Q: The target is an excisionase from Pseudomonadota, or possibly one domain of it, and the binder is an antibody Fv.

Target sequence: MIRWLTISKFAAESGYSEKAIRRKIEDRIWAEGRIWRKAPDGRILISTEGYEEWVERGGVLKRIQPRVSKSRE

Starting design: VH: EVQLVESGGGLVQPGGSLRLSCAASGFTIRHNIMHWVRQATGKGLEWVSGIHIFGSTAYPDSVKGRFTISRENAKNSLYLQMNSLRAGDTAVYYCARVELAPGGGGIGMAVWGQGTTVTVSS VL: DIQMTQSPSTLSASVGDRVTITCRASQSIYNVLAWYQQKPGKAPKLLIYKASNLQSGVPSRFSGSGSGTEFTLTISSLQPDDFATYYCKQRYDGYTFGQGTKVEIK

Folding the sequences together gives this model.
């Protein structure tokens, strides 16, 4: 399931501190669009799928593994 | 100390079922990427299943539809439900945790359990 | 889908030798490759990640290189503790181990 989470919700579910998350964004470790985006109201949202792909691939070009274990909504 | 301990292996007939357990200590399974990897006697390593932090799961074609990975956060445990077992599923089964690099990104399976043996035989 | 082929399958060497093991991918995996060491009856041990990064606690005589489709693990001066089986593994698309390279005493 693809979810977009606020920084606080992502921290609660992932075990990252909010400071660590903001640092990943500020230092451009996490790609805008792929891992995080600004919502229309200005909040930062983190993609669960984007984060999981980053962890698996270490920031290399995205290659969509078949979504055999993931579901869309 | 970080530790993984597998259990639940044993002898089972073809077509049978078995549930493996992996108890974690020193860290929270919910917050980590976890895998099952197996190795038949005298053979190489084979990835069997993975579960990501946010609950997405993955399987190779050889076990898809027969094996189900899950976790129980209250017991800090990882499971592998194995159904419709075949002789080719005979192996030592390991659970493993993926480590993250200090600067981000996954390193690989740096924490492994000792393994539990599954034998599928008539 | 991505196949990992190691060579040689078995290697005989003496203490002090320089040992090189090669791993080839059937398509580019960029640098998303790890090396593992395994001794009989034991779980594998991570040595190298992202092709060339040494895992914490691994002796500096181990090194990795390569990108794309061809990768090497090198032991600069083989020690008695290094007689083991070595596996490469890709995680770019799925997770595939090579078939292993056994390093034996000559």

Where on the target does the antibody sit?

A: It covers a mostly helical surface, including target F10, S14 and the stretch from T48 to R57, along with the loop that follows. This site mixes nonpolar side chains with acidic ones such as E52 and E56. Numbering is sequential along each chain, with no antibody scheme applied. All structures and outcomes here are model predictions, and none comes from an experiment.

Q: The first trial is light-chain Y30->H. What happens?

A: Predicted binding is unchanged. The tyrosine in CDR-L1 rests against target L61, while the histidine rests against neighbouring V60. One loop contact seems to substitute for the other, and the starting design stays.

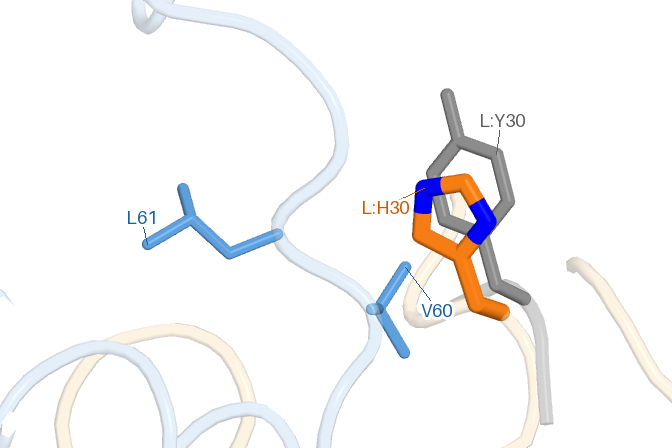
Light-chain Y30->H near target V60 and L61, with the old side chain gray, the new one orange and target residues blue. Each close-up shows one of several predicted models, with close polar atoms joined by dashes; the discussion ignores those that don't recur across predictions.

Q: What about light-chain Q27->G?

A: The replacement is predicted to be neutral and is not kept. Neither residue makes a lasting target contact from this CDR-L1 position, so there is probably little to lose.

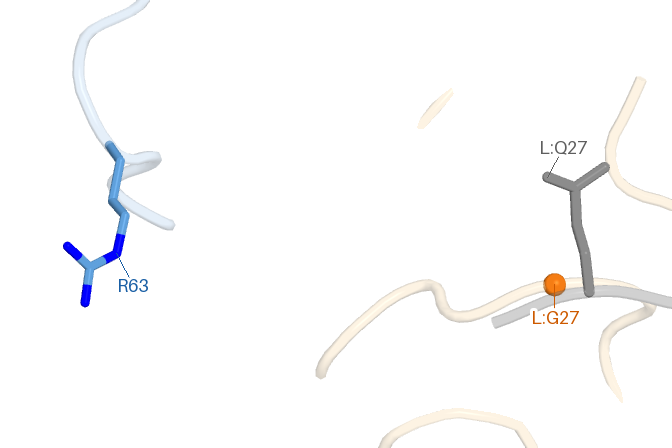
Light-chain Q27->G, shown with target R63.

Q: And heavy-chain I53->R with F54->K?

A: Predicted affinity decreases, and the pair is dropped. In CDR-H2, I53 lies against target S14 and Y51, and F54 nestles among target L5, F10, E13, T48, Y51 and E52. The variant cannot be placed reliably. Charged side chains may suit this partly nonpolar patch poorly despite its glutamates, though the two effects cannot be separated.

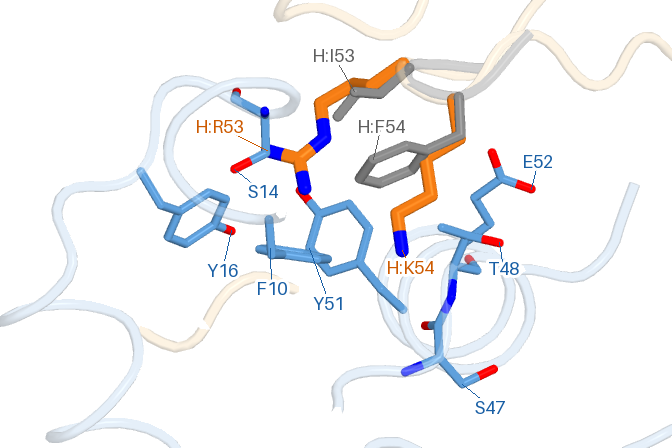
Heavy-chain I53->R and F54->K, laid onto the earlier design's pose near target F10, S14, Y51 and E52.

Q: How does heavy-chain T57->A fare?

A: Predicted binding stays about the same, so T57 remains. This CDR-H2 threonine has no regular contact with the target, which fits the result, but the variant's placement is uncertain.

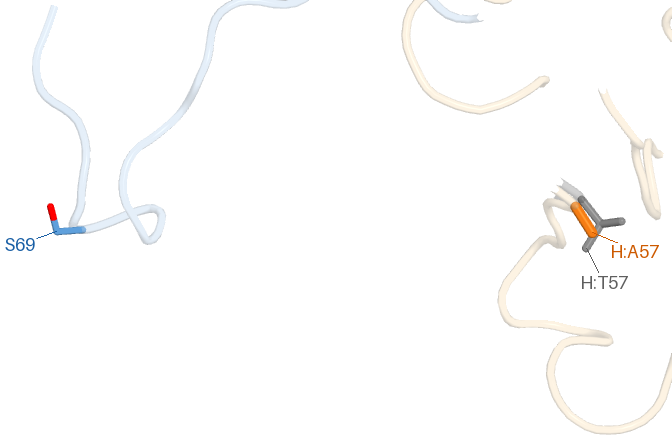
Heavy-chain T57->A, shown with target S69.

Q: What does heavy-chain A58->S do?

A: It leaves predicted affinity essentially unchanged and is not adopted. Neither side chain engages the target from this CDR-H2 position. Elsewhere, light-chain Y30 picks up target V60, without apparent benefit.

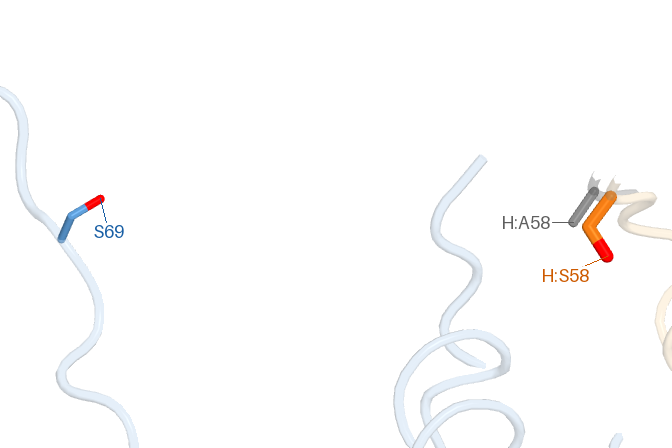
Heavy-chain A58->S, shown with target S69.

Q: And heavy-chain Y59->S?

A: This is predicted to be neutral, and the starting design stays. The CDR-H2 tyrosine has no persistent target contact to give up, although the variant's binding mode is unresolved.

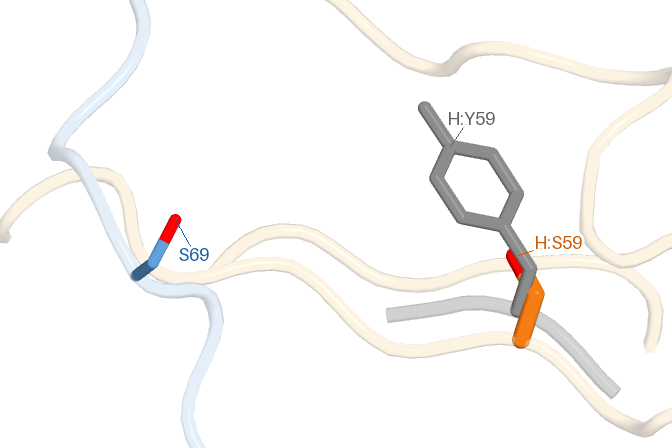
Heavy-chain Y59->S, shown with target S69.

Q: What comes of heavy-chain I53->Y?

A: It is predicted to weaken binding, so I53 stays. The isoleucine fits against target S14 and Y51, whereas the tyrosine variant has no dependable pose. Together with the arginine trial, this suggests that the space favors a compact nonpolar side chain.

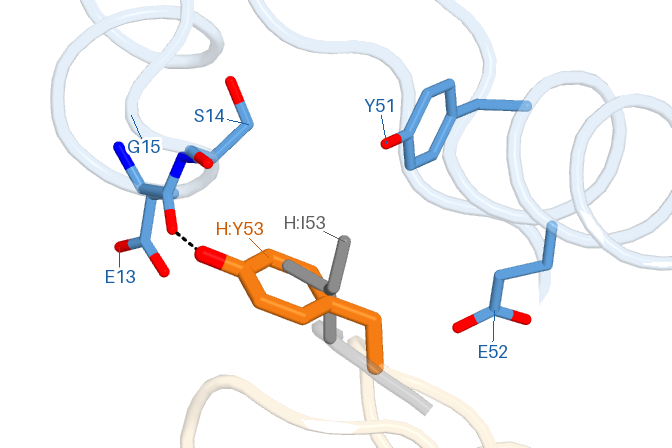
Heavy-chain I53->Y near target S14, Y51 and E52.

Q: The next trial combines heavy-chain H52->L and T57->E with light-chain D93->N. What is the result?

A: Predicted binding is reduced, and none is kept. Heavy-chain H52, in CDR-H2, touches target E52, V55 and E56 and hydrogen-bonds to E56, while the other two positions have no stable contacts. Leucine cannot form that bond, and both other replacements change charge. With the variant's pose in doubt, the cause remains open.

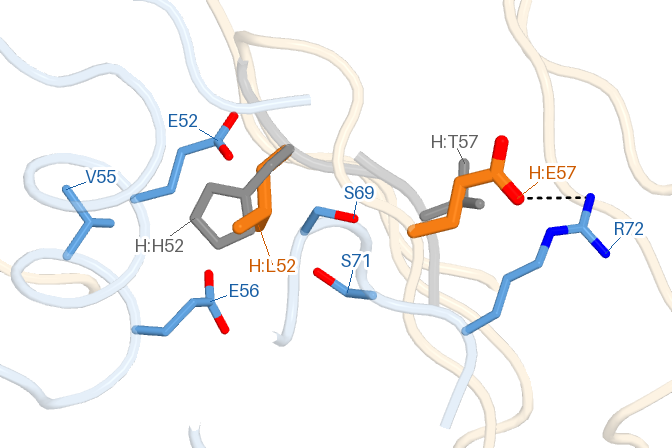
Heavy-chain H52->L and T57->E, shown with target E52, V55, E56 and R72.

Q: What about heavy-chain G106->A?

A: Predicted affinity increases. The glycine in CDR-H3 makes a backbone-to-backbone hydrogen bond with target V55. Alanine preserves it and also sets its methyl group against that valine, and this added nonpolar contact probably explains the gain. The variant becomes the best design so far.

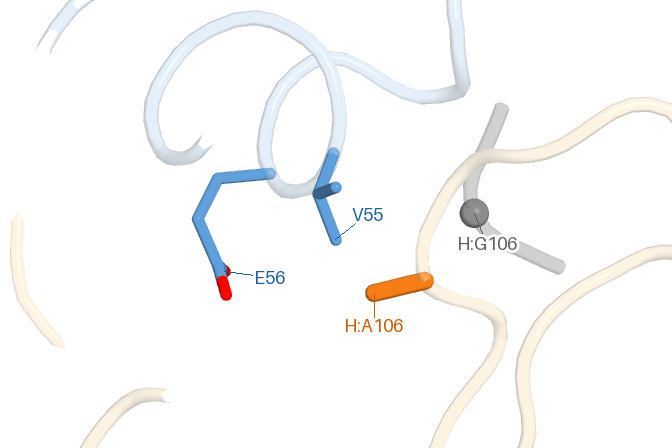
Heavy-chain G106->A beside target V55 and E56.

Q: And light-chain V32->L on that design?

A: The replacement is predicted to strengthen binding and is carried forward. The valine in CDR-L1 only grazes target E56, but leucine reaches target R57 and V60. Its extra length seems to bridge a gap to the end of the helix and the loop beyond.

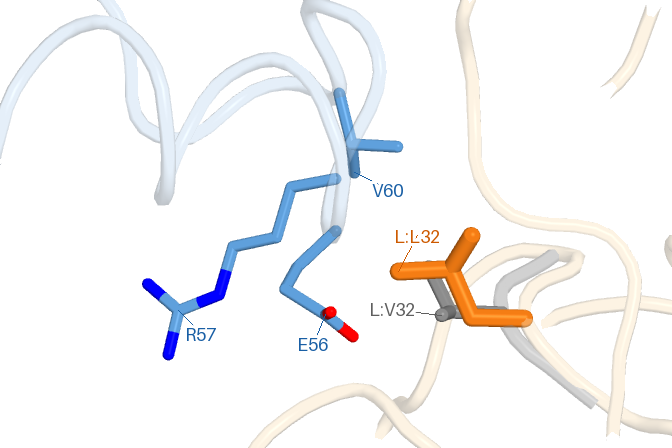
Light-chain V32->L near target E56, R57 and V60.

Q: What happens with heavy-chain H52->D and A106->G plus light-chain R91->N?

A: Predicted affinity decreases sharply, and the set is discarded. Beforehand, heavy-chain H52 hydrogen-bonds to target E56, light-chain R91 in CDR-L3 bonds to that residue's backbone, and heavy-chain A106 leans on target V55. No trustworthy pose emerges afterwards. The helpful methyl is gone, and adding an acid while removing an arginine near target glutamates may cause repulsion, but each share is unknown.

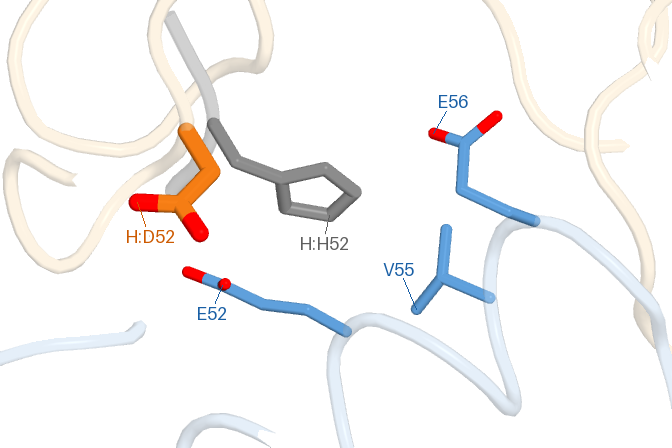
Heavy-chain H52->D, laid onto the earlier design's pose near target E52, V55 and E56.

Q: How about heavy-chain F54->P with light-chain Y92->F?

A: The pair is predicted to be deleterious and is not kept. Proline retains target T48, Y51 and E52 but loses L5, F10, E13 and S14. Lacking a backbone NH, it also gives up the hydrogen bond to E52. In CDR-L3, phenylalanine keeps the tyrosine's backbone bond to target R57 and contact with K62, and spreads over target R57, V60 and L61, while light-chain L32 loses V60. Proline is the likelier cause, though it is not tested alone.

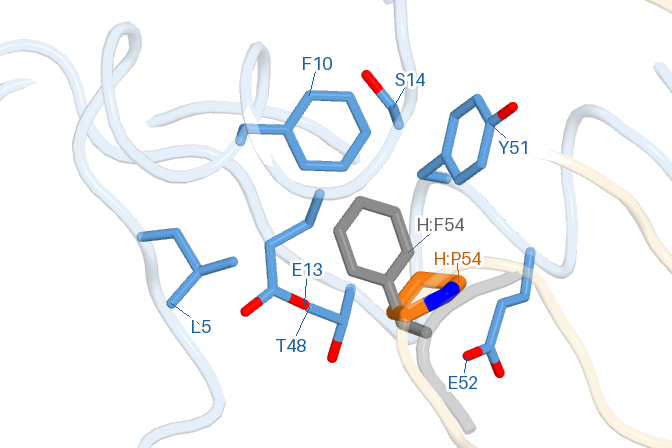
Heavy-chain F54->P among target F10, S14, T48, Y51 and E52.

Q: What do heavy-chain H52->M and G105->V do together?

A: Predicted binding is improved, and both enter the best design so far. Methionine keeps the contact with target E52 but forgoes the histidine's hydrogen bond to E56, which light-chain Y95 now lies against. In CDR-H3, the glycine only brushes target V55, whereas valine sits against target W54 and G58. That new nonpolar contact may outweigh the lost bond, but neither replacement can be credited separately.

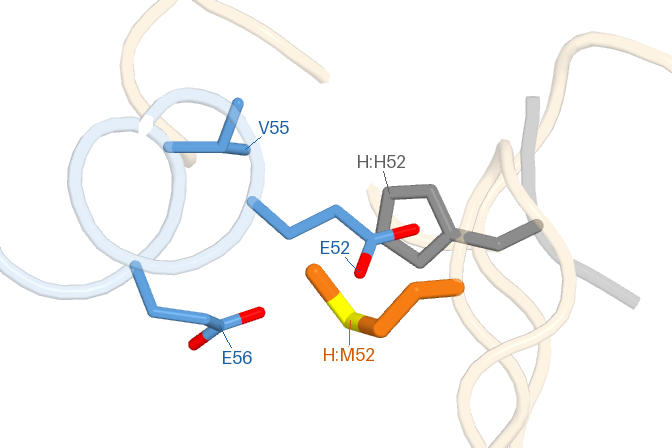
Heavy-chain H52->M beside target E52, V55 and E56.

Q: And heavy-chain H31->N, F54->L and A58->K?

A: This combination is predicted to be beneficial, and all three are carried forward. In CDR-H1, H31 touches target S14 and hydrogen-bonds to the backbone of E13, while asparagine only skims E13. Leucine gives up target F10 and E13 but holds S14, T48, Y51 and E52, including the backbone bond to E52. Position 58 still has no regular target contact.

Meanwhile, the backbones of heavy-chain G55 and S56 gain hydrogen bonds to target E52. The smaller leucine may let CDR-H2 settle around that glutamate, though the trial does not isolate it.

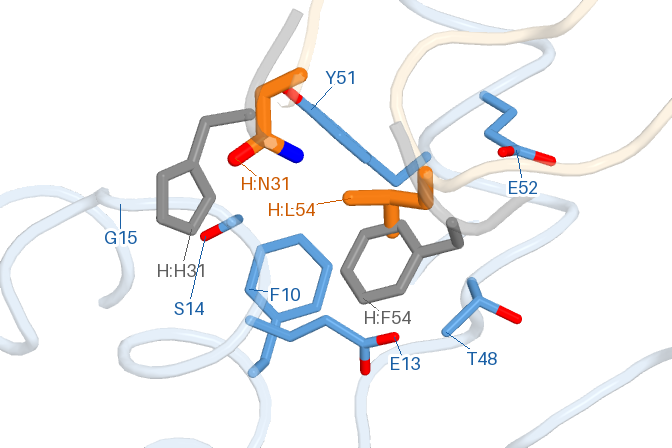
Heavy-chain F54->L and H31->N near target E13, S14, Y51 and E52.

Q: What if heavy-chain L54->F comes with V105->G?

A: Predicted binding is reduced, so L54 and V105 stay. Phenylalanine adds target L5, F10 and E13, and light-chain Y92 gains a bond to the backbone of target L61. However, heavy-chain G55 and S56 lose their backbone bonds to target E52, and glycine gives up the valine's hold on target W54 and G58, merely brushing W54 and V55. Either loss could matter, and the ring's wider reach does not appear to compensate.

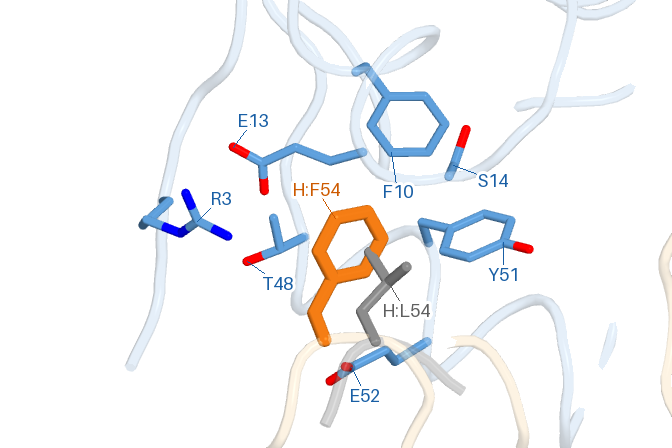
Heavy-chain L54->F among target F10, E13, S14, Y51 and E52.

Q: What about heavy-chain L54->Y and G104->Y with light-chain Y92->W?

A: They are predicted to weaken binding greatly, and none is retained. Heavy-chain Y54 adds target F10 and E13 and a hydrogen bond to the backbone of S14. Heavy-chain Y104 meets target Y16, which the CDR-H3 glycine only grazes. But tryptophan holds only target R57, losing light-chain Y92's contacts with target V60, K62 and R63. Heavy-chain S56 also loses its backbone bond to target E52, and heavy-chain V105 leaves target W54. The added bulk may unsettle the fit, with no single replacement clearly responsible.

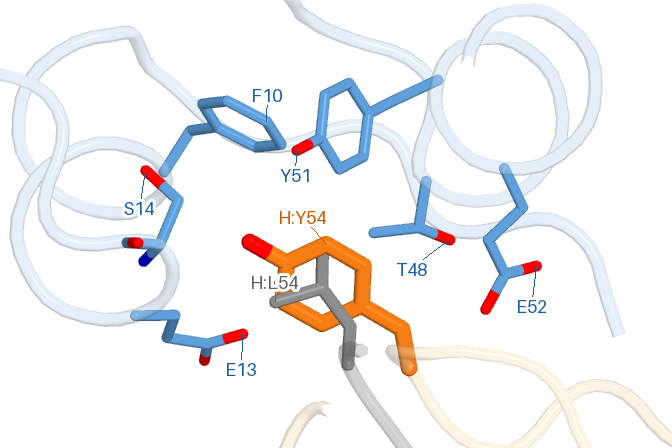
Heavy-chain L54->Y among target F10, E13, S14, Y51 and E52.

Q: How does light-chain Y30->V fare?

A: Predicted binding is unchanged, and Y30 stays. Both side chains touch target V60, although light-chain Y95 loses its close fit against target E56 in the variant. As with histidine, this position seems tolerant so long as it meets the target's loop.

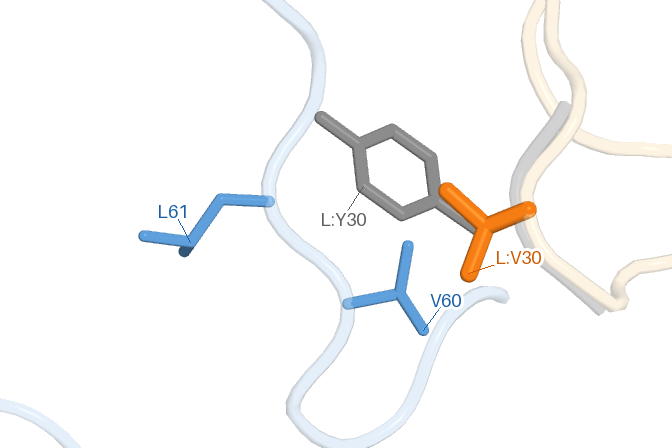
Light-chain Y30->V near target V60 and L61.

Q: And heavy-chain L54->G?

A: Predicted affinity decreases steeply, so the leucine stays. It lies against target S14, T48, Y51 and E52, whereas glycine makes only glancing contact with target R3 and E52. The backbone bonds from heavy-chain positions 54, 55 and 56 to target E52 all disappear. This lone replacement suggests that the side chain both fills the patch and steadies the loop.

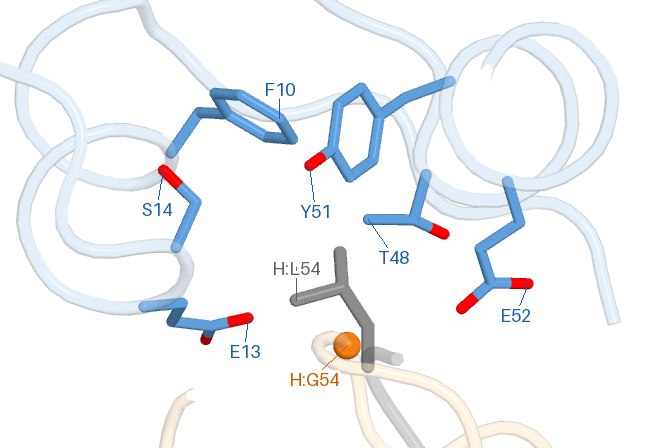
Heavy-chain L54->G near target S14, T48, Y51 and E52.

Q: Which design is best overall?

A: It is the one carrying heavy-chain H31->N, H52->M, F54->L, A58->K, G105->V and G106->A with light-chain V32->L. Its predicted binding is greatly improved over the start, and its interface is modelled with confidence.

Final design: VH: EVQLVESGGGLVQPGGSLRLSCAASGFTIRNNIMHWVRQATGKGLEWVSGIMILGSTKYPDSVKGRFTISRENAKNSLYLQMNSLRAGDTAVYYCARVELAPGGVAIGMAVWGQGTTVTVSS VL: DIQMTQSPSTLSASVGDRVTITCRASQSIYNLLAWYQQKPGKAPKLLIYKASNLQSGVPSRFSGSGSGTEFTLTISSLQPDDFATYYCKQRYDGYTFGQGTKVEIK

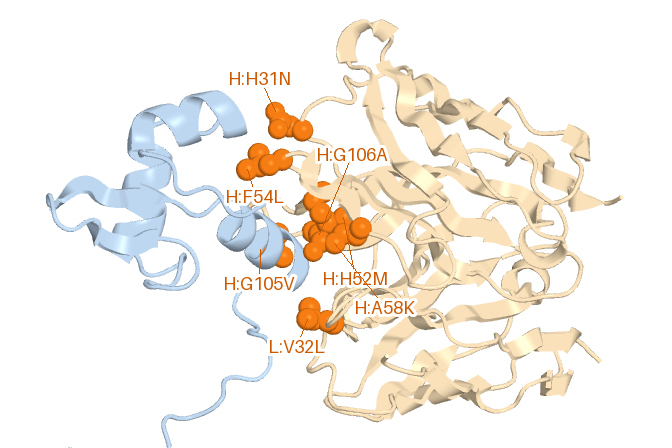
The whole final complex, with the target pale blue, the binder pale orange and side chains that differ from the start as orange spheres.

Q: What does this target want from a binder?

A: The predictions favor modest nonpolar side chains against its helices, supported by backbone hydrogen bonds. In the heavy chain, that means isoleucine at 53 against target Y51, leucine at 54 against target S14, T48 and Y51, and the backbone of 54 to 56 bonded to target E52. Alanine at 106 suits target V55. Valine at 105, against target W54 and G58, and methionine at 52 are favored as a pair.

In the light chain, the predictions favor leucine at 32, reaching target R57 and V60. The final model also has light-chain R91 and Y95 hydrogen-bonding to target E56, Y92 lying along the target's loop, and D93 forming a salt bridge with target K62, although none of these is tested alone. Light-chain 27 and 30 and heavy-chain 57 to 59 appear tolerant of the single replacements tried.

The clearest things to avoid are glycine at heavy-chain 54 and tyrosine at heavy-chain 53. On evidence from combinations only, the predictions also disfavor charge at heavy-chain 52 to 54, proline at 54, and several bulkier aromatic side chains added at once.